User: What is the target, and where does the binder sit?

Target sequence: MAKTSVLFVCMGNICRSPAAESFFRKEVELAGLSTSFDIDSAGTGGWHKGAPPDSRMQEAAEKQGLYISGSARQVCKADFDHFDWIFCMDDDNYANLMSMGANPKSTFKLLPFTGHDSIEDVPDPYYGGEEGFNFVVRLIHEASKKLLNKLT

Starting binder sequence: ESFEGPNAKVRIMSKRKNGLPKLNIFMDLFGRLGFISVKGISEEDKEEFLRDLKKIIDDYAENKLSEEEFKRKLEELKEKFKDKAKISIYHD

Computed backbone of the complex, before any changes:
């Protein structure tokens, strides 16, 4: 059975992209579609290889009844052949993916793709304090719900 | 960089892109989340924008503005700077 393969990409793969992966996976599970999707995340940088999600991002997610899992890895060229859809968080992610050879016909910024009119980038929460992590968790969760509707 | 009052926490992240300031402003006002992005603003206009924003937030946090008046003042601030920066506003 053919699966729809989805990759979420940010810079470090410890905050935004593991959240998007985890939240989208949960929406897919709640919809009864787990066997229809292959879901992963990666970073444009490799600094955090093997690291779990950032604990501050985890804490913000848990306060909103959400959970983030993952082990950080860097995006590679094989990902561009494997994944039907690549969703990145901001313009810098997109530029890096293009420079690495990602296909522009299958690579999108998450927020514009999911119809968010007032905000085009998921901001990097790393230095944004509790307010930043809380905002970004909520934003990605809203996008993950809309994304499932767009891909089904 | 932050504003903080009894009912407000505001965190301002500033960096430079293409030689101009870029601001990401995260807000928690009475427990409601907000975000403002400012791109392509000059240093002089940035200083004025932040002063005007601070006054709006302080007035709201001190219950001098209704929620409707607060949202209206944010849109007026965005309009004031429309030719000087790309501004995006998100709030509950």
């Amino acid at each position: 059975m053919a699966k729809t393969s989805v990759l979420f990409v940010c810079m470090g793969n410890i905050c935004r992209s593991p959240a998007a992966e985890s939240f989208f996976r949960k929406e897919v599970e709640l919809a009864g579609l787990s066997t229809s999707f292959d879901i992963d995340s990666a970073g444009t940088g490799g600094w955090h290889k093997g690291a779990p999600p950032d604990s501050r991002m985890q804490e913000a997610a848990e306060k909103q009844g959400l959970y983030i899992s993952g082990s950080a890895r860097q995006v590679c060229k094989a990902d561009f052949d494997h994944f039907d859809w690549i969703f990145c968080m901001d313009d810098d992610n997109y530029a890096n993916l293009m420079s690495m050879g990602a296909n522009p016909k299958s690579t999108f910024k998450l927020l514009p793709f999911t119809g968010h009119d007032s905000i085009e980038d998921v901001p990097d929460p790393y230095y944004g304090g509790e307010e930043g992590f809380n905002f970004v968790v909520r934003l990605i969760h809203e996008a993950s719900k809309k994304l499932l509707n767009k891909l089904t | 960089e932050s504003f903080e009052g009894p009912n407000a926490k505001v965190r301002i992240m500033s960096k430079r892109k293409n030689g101009l300031p870029k601001l990401n402003i995260f807000m928690d006002l009475f427990g409601r989340l907000g975000f403002i992005s400012v791109k392509g603003i000059s240093e002089e206009d940035k200083e004025e924008f932040l002063r005007d924003l601070k006054k709006i937030i302080d007035d709201y946090a001190e219950n001098k503005l209704s929620e409707e008046e607060f949202k209206r003042k944010l849109e007026e601030l965005k309009e004031k700077f429309k030719d000087k920066a790309k501004i995006s506003i998100y709030h509950d």

Advisor: The target is a protein-tyrosine-phosphatase from Phycisphaerae. The binder, a 92-residue minibinder, lays its strands against the target's loop around Ile119, Pro123 and Tyr127 and the following helix, which carries Glu131, Phe135 and Arg138. All structures and binding outcomes here are computed, not measured.

User: The first trial is Phe35His. Binder Phe35 rests against target Ile119, Pro123 and Phe135. Does the change make the association less stable?

Advisor: No, predicted stability is about the same, and the starting binder remains the working design. His35 loses Ile119 but keeps Pro123 and Phe135, so its flat ring may be an adequate substitute.

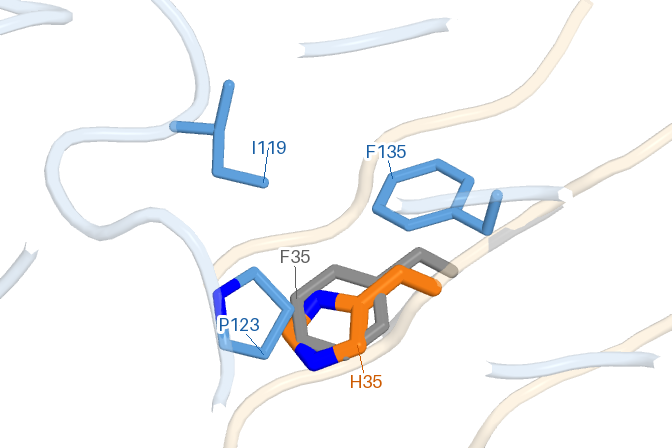
Phe35His beside target Ile119, Pro123 and Phe135, with the old side chain gray, the new one orange and target residues blue. The close-ups each come from a single predicted structure, whose polar contacts are dashed; the description keeps to bonds found in a majority of the models.

User: Binder Lys9 touches target Glu131, Met13 touches Tyr127 and Gly128, and Phe26 sits among Pro123, Gly128, Glu131, Gly132 and Phe135. Does Lys9Tyr/Met13His/Phe26Gln raise, lower or preserve binding?

Advisor: It lowers predicted binding sharply and is discarded. No reliable bound arrangement emerges. Replacing nonpolar side chains with polar ones could be costly, but no single change can be blamed.

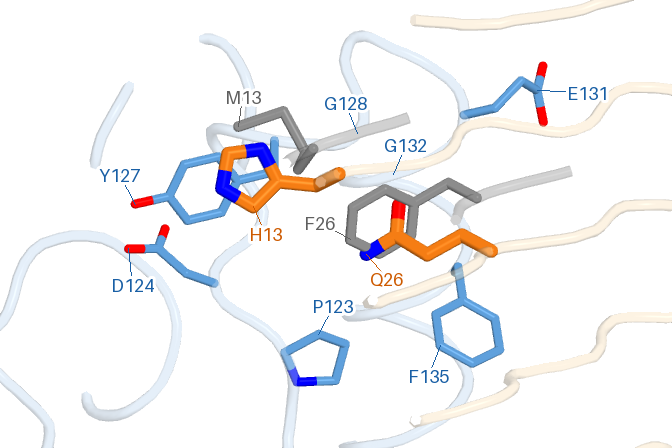
Phe26Gln and Met13His near target Pro123, Tyr127, Gly128 and Phe135.

User: Does Phe26Ala alone, taking that ring away from target Pro123, Gly132 and Phe135, weaken the interaction?

Advisor: Yes, the modelled interaction is far weaker, so Phe26 stays. The binder has no dependable placement. A methyl group probably cannot fill the space the ring occupies between the target's loop and helix.

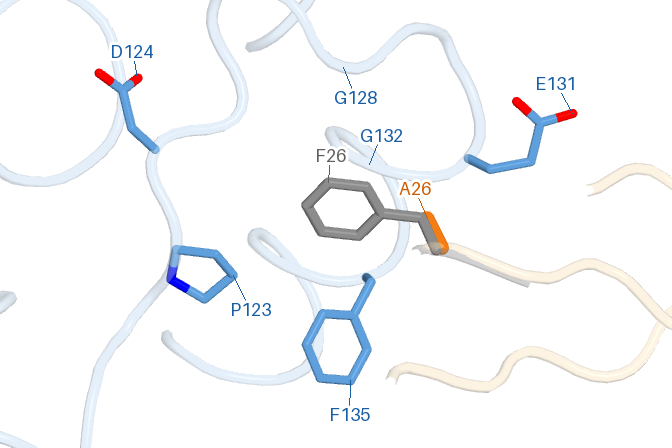
Phe26Ala amid target Pro123, Glu131, Gly132 and Phe135.

User: Binder Leu33 lies against target Asn134, Phe135 and Arg138, Phe35 against Ile119, Pro123 and Phe135, and Lys86 pairs with Glu120. Is Leu33Ile/Phe35His/Lys86His a gain in affinity?

Advisor: No, predicted affinity is essentially unchanged, and the set is not kept. Ile33 retains leucine's partners, His35 touches only Phe135, and His86 has no lasting contact. Binder Lys22 gains a salt bridge to target Asp121, perhaps offsetting the lost one.

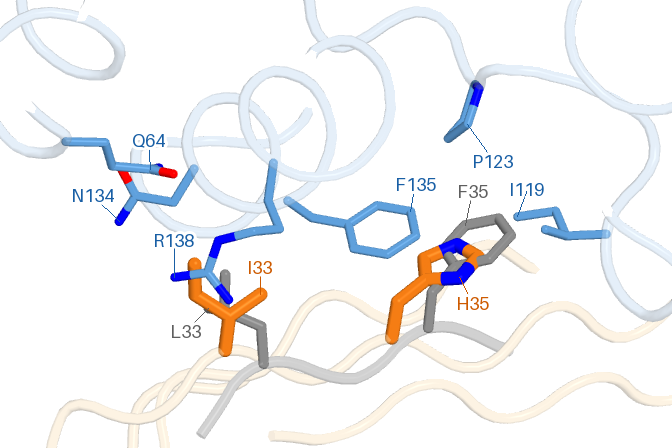
Leu33Ile and Phe35His near target Pro123, Asn134, Phe135 and Arg138.

User: Binder Lys9 is a strand residue touching target Glu131. Summarise the binding consequence of Lys9Pro.

Advisor: Reduced binding is predicted, so Lys9 stays. The complex cannot be placed with confidence. Proline removes a positive charge beside an acidic patch and lacks the backbone NH used in strand pairing, and either could matter.

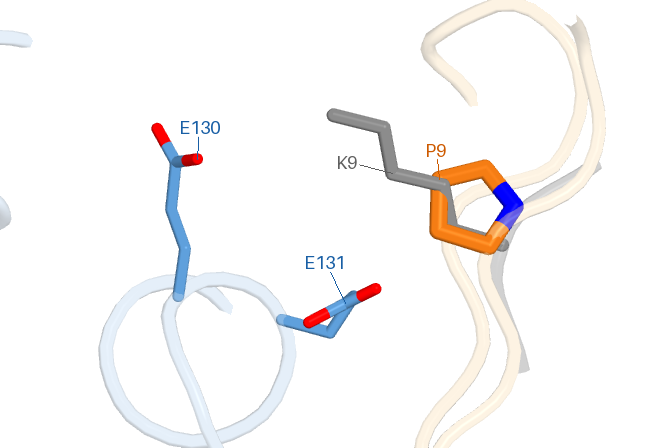
Lys9Pro near target Glu130 and Glu131.

User: Binder Arg11 lies over target Gly128 and Gly129, and Phe35 over Ile119, Pro123 and Phe135. What is Arg11Ser/Phe35Tyr likely to do to binding?

Advisor: Likely enhance it, and the pair enters the working design. Ser11 hydrogen-bonds to the Gly129 backbone and, through both side chain and backbone, to Glu131. Tyr35 keeps phenylalanine's partners. Binder Lys9 gains a salt bridge to target Glu130, while binder Phe26 loses Gly128 and Tyr90 loses its hydrogen bond to Glu142. A small polar residue may fit this glycine-rich turn better, though neither change is tested alone.

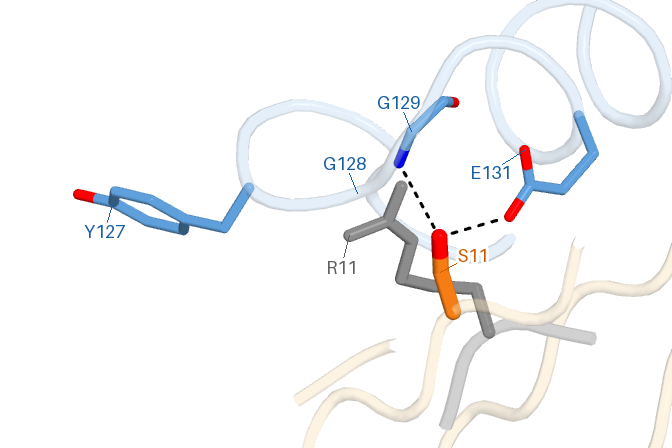
Arg11Ser beside target Gly128, Gly129 and Glu131.

User: Binder Lys17 pairs with target Asp92, Asp28 grazes Glu131, and Tyr35 covers Ile119, Pro123 and Phe135. Does Lys17Arg/Asp28Pro/Tyr35Met destabilise the association?

Advisor: Yes, the predicted association is much less stable, and all are dropped. No trustworthy complex appears. Proline in a strand and the loss of a ring are both plausible causes, but cannot be separated.

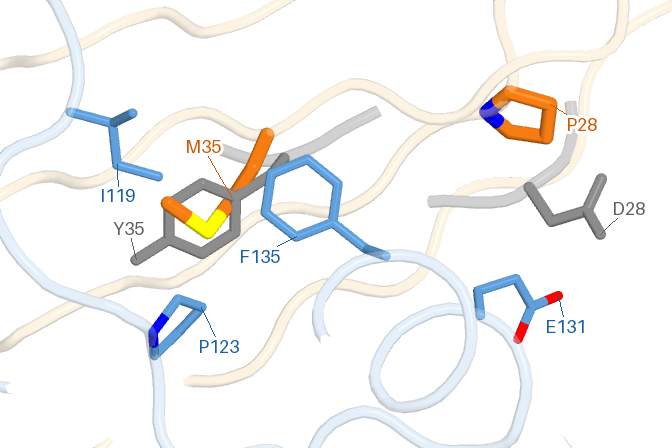
Tyr35Met and Asp28Pro near target Ile119, Pro123, Glu131 and Phe135.

User: Binder Tyr90 now leans on target Ile119 and Phe135. Does Tyr90Gln raise, lower or preserve binding?

Advisor: It raises predicted binding and is carried forward. Gln90 still touches Phe135 and hydrogen-bonds to target His116 and Ser118. Its flexible amide seems better matched to this polar edge of the loop.

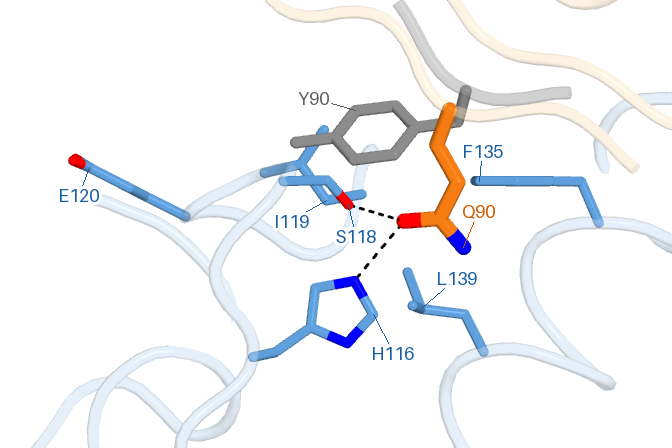
Tyr90Gln near target His116, Ser118, Ile119 and Phe135.

User: Binder Phe26 contacts target Pro123, Glu131, Gly132 and Phe135. Does Phe26Val weaken the interaction?

Advisor: Yes, greatly in the prediction, so Phe26 is retained. The binder finds no convincing position. Valine is nonpolar but short, suggesting that this spot needs the ring's reach and shape too.

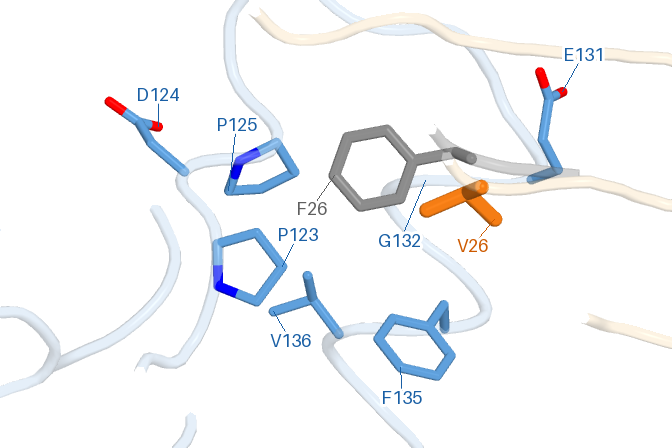
Phe26Val amid target Pro123, Gly132 and Phe135.

User: Binder Tyr35 rests on target Ile119, Pro123 and Phe135. Is Tyr35Leu a gain in affinity?

Advisor: No, it reduces predicted affinity, and Tyr35 stays. Leu35 has the same partners, so the contacts alone do not explain the drop. Since histidine roughly matches phenylalanine here, a flat ring may be what suits this surface.

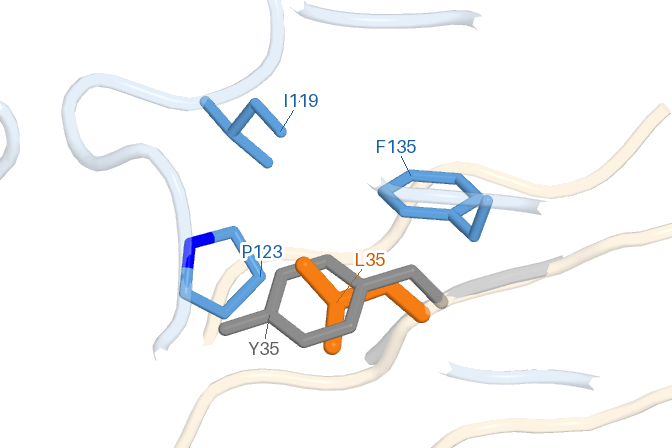
Tyr35Leu against target Ile119, Pro123 and Phe135.

User: Binder Gly34 only brushes target Phe135. Summarise the binding consequence of Gly34Val.

Advisor: Reduced binding is expected, so glycine remains. Val34 makes no persistent target contact. Binder Ser88 gains a hydrogen bond to the target's Ser118 backbone, but binder Gln90 loses its bond to His116. The added bulk may shift neighbouring strands.

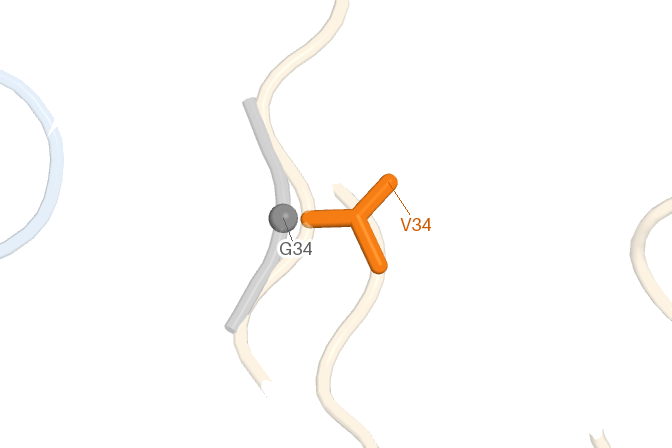
Gly34Val, with no target residue close enough to be drawn.

User: Binder Met13 lies against target Tyr127 and Gly128. What is Met13Ile likely to do?

Advisor: Likely enhance binding, and it joins the working design. Ile13 keeps both partners, and binder Gln90 now also touches target Ile119. Isoleucine is stiffer and favours strands, which may steady the surface, though the contacts reveal little.

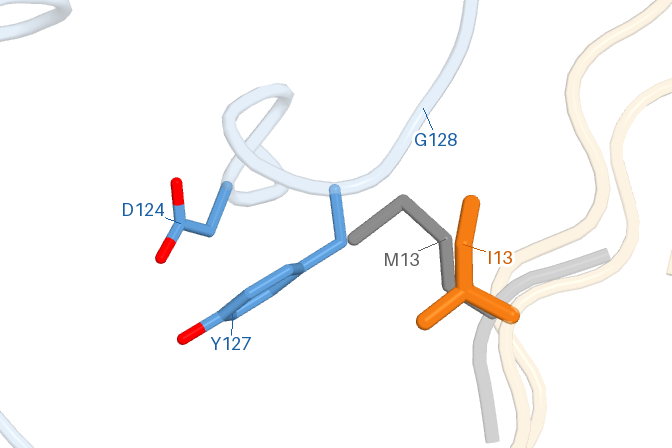
Met13Ile beside target Tyr127 and Gly128.

User: Binder Gln90 hydrogen-bonds to target His116 and Ser118 and touches Ile119 and Phe135. Does Gln90Tyr make the association less stable?

Advisor: Yes, predicted stability falls, so Gln90 is kept. Tyrosine preserves the nonpolar contacts but loses the hydrogen bonds. New links from binder Lys22 to target Asp121 and binder Ser88 to the Ser118 backbone apparently do not compensate. Swaps in both directions thus favour the amide.

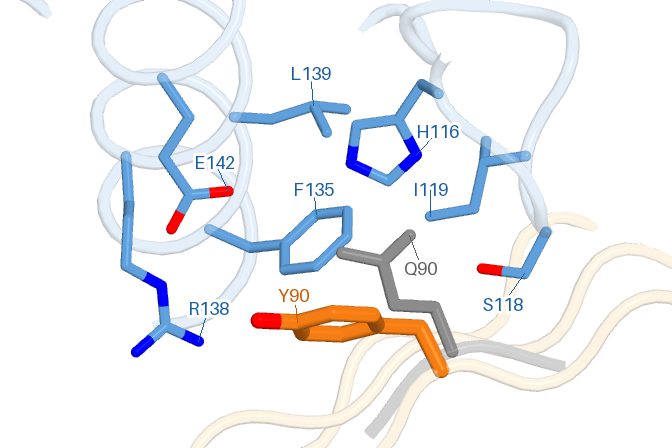
Gln90Tyr near target His116, Ser118, Ile119 and Phe135.

User: Binder Phe26 now nestles among target Pro123, Pro125, Glu131, Gly132 and Phe135. Does Phe26Tyr raise, lower or preserve binding?

Advisor: It lowers computed binding steeply and is set aside. Tyr26 hydrogen-bonds to the target's Asp124 backbone but loses Pro125, while binder Ser88 picks up Ile119. Burying a hydroxyl may cost more than the bond repays. With alanine and valine also faring poorly, the pocket appears closely fitted to phenylalanine.

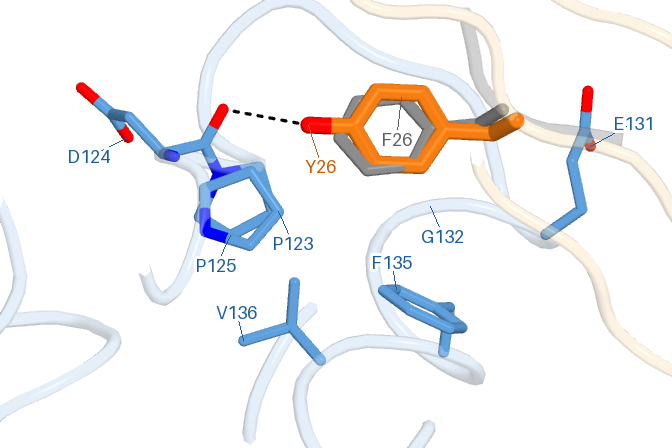
Phe26Tyr amid target Pro123, Asp124, Pro125 and Phe135.

User: Binder Ile36, on a strand, has no regular contact with the target. Does Ile36Val weaken the interaction?

Advisor: No, the modelled interaction is essentially unaffected, and Ile36 stays. Val36 also sits clear of the target, so losing a methyl group probably matters little.

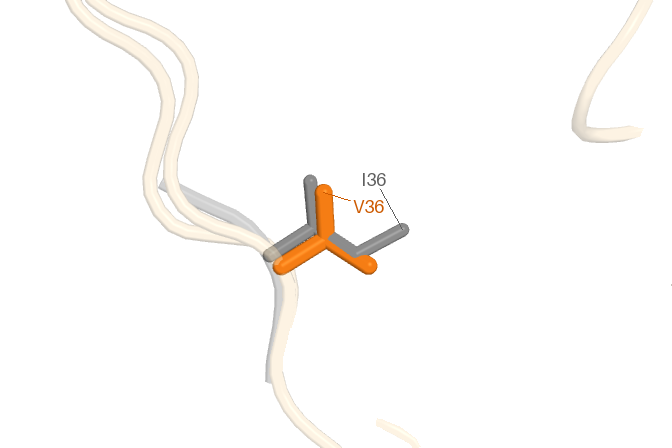
Ile36Val, with no target residue near enough to be shown.

User: Binder Asn24 skims target Pro123, Lys39 forms salt bridges with Asp91 and Asp121, and Ile89 skims Ser118. Is Asn24Pro/Lys39Gln/Ile89Leu a gain in affinity?

Advisor: No, predicted affinity drops heavily, and none is adopted. The binding arrangement becomes uncertain. Proline may disrupt the strand, and glutamine cannot form salt bridges, but the cause is unresolved.

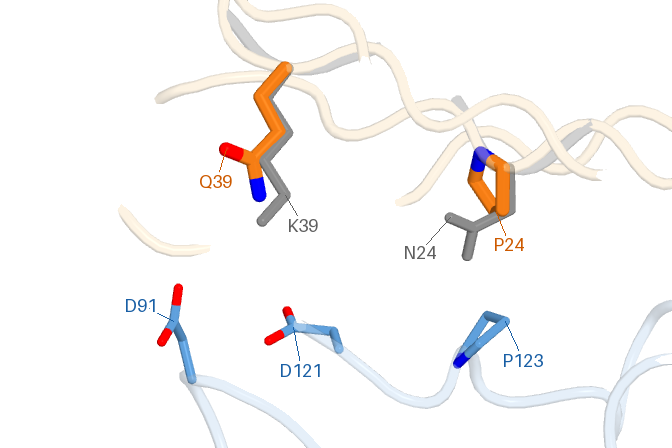
Lys39Gln and Asn24Pro, laid onto the earlier design's pose, near target Asp91, Asp121 and Pro123.

User: Binder Leu33 sits against target Asn134, Phe135 and Arg138. Summarise the binding consequence of Leu33His.

Advisor: Greatly reduced binding is predicted, so Leu33 remains. His33 keeps Asn134 and Arg138, even hydrogen-bonding to the latter, but loses Phe135. Isoleucine keeps that contact in the earlier neutral combination, so nonpolar cover for Phe135 seems to be what counts.

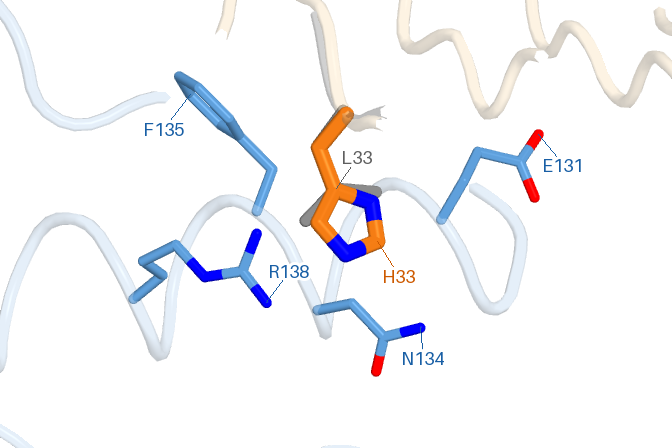
Leu33His near target Asn134, Phe135 and Arg138.

User: Binder Asp45, in a helix, lies away from the target, Ser88 lightly touches target Ser118 and Ile119, and the binder's Asp92 pairs with target Arg138. What is Asp45Ala/Ser88Ala/Asp92Gln likely to do?

Advisor: Likely enhance binding, and all are kept. Ala45 and Ala88 leave the contacts much as they were. Gln92 trades the salt bridge for a hydrogen bond to the Phe135 backbone and contact with Phe135 and Arg138. That closer fit may help, but the gain belongs to the set.

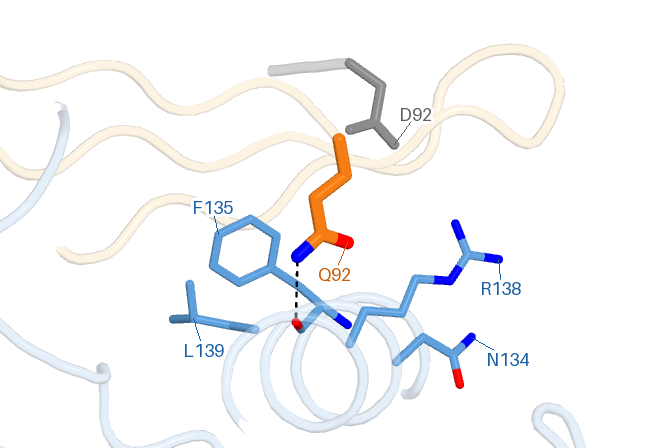
Binder Asp92Gln beside target Phe135, Arg138 and Leu139.

User: Which design is best overall?

Advisor: This last one, carrying Arg11Ser/Met13Ile/Phe35Tyr/Asp45Ala/Ser88Ala/Tyr90Gln/Asp92Gln. It is predicted to bind far better than the starting binder, with a confidently modelled interface.

Final sequence: ESFEGPNAKVSIISKRKNGLPKLNIFMDLFGRLGYISVKGISEEAKEEFLRDLKKIIDDYAENKLSEEEFKRKLEELKEKFKDKAKIAIQHQ

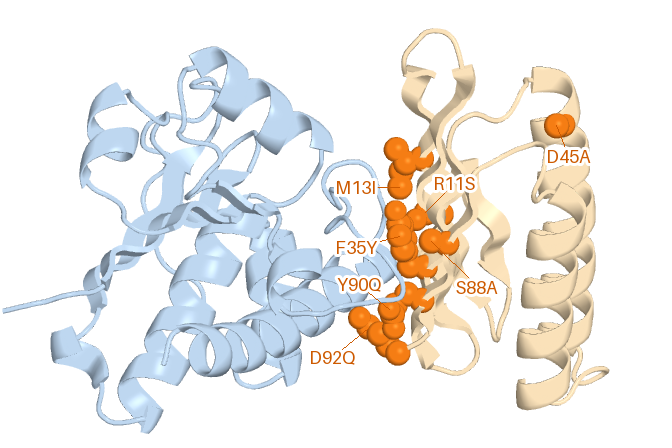
The final complex, with the target pale blue, the binder pale orange and side chains that differ from the start as orange spheres.

User: What does this target want from a binder?

Advisor: The predictions favour a nonpolar centre around target Pro123 and Phe135, supplied by binder Phe26, an aliphatic residue at 33 and a ring at 35. Binder Ile13 suits target Tyr127 and Gly128, and glycine is preferred to valine at binder position 34.

At the rim they favour well-placed polar groups, especially binder Gln90 for target His116 and Ser118. Binder Ser11 by target Glu131 and Gln92 by Phe135 also fit, though each is supported only in combination. Binder Lys9, Lys17 and Lys39 meet target Glu130, Asp92 and Asp121, respectively.

The predictions argue against shrinking binder Phe26 or adding a hydroxyl to it, against histidine at 33 or leucine at 35, and against proline in the binding strands, though only Lys9Pro tests that alone. A new hydrogen bond is not expected to rescue a change that spoils the central packing.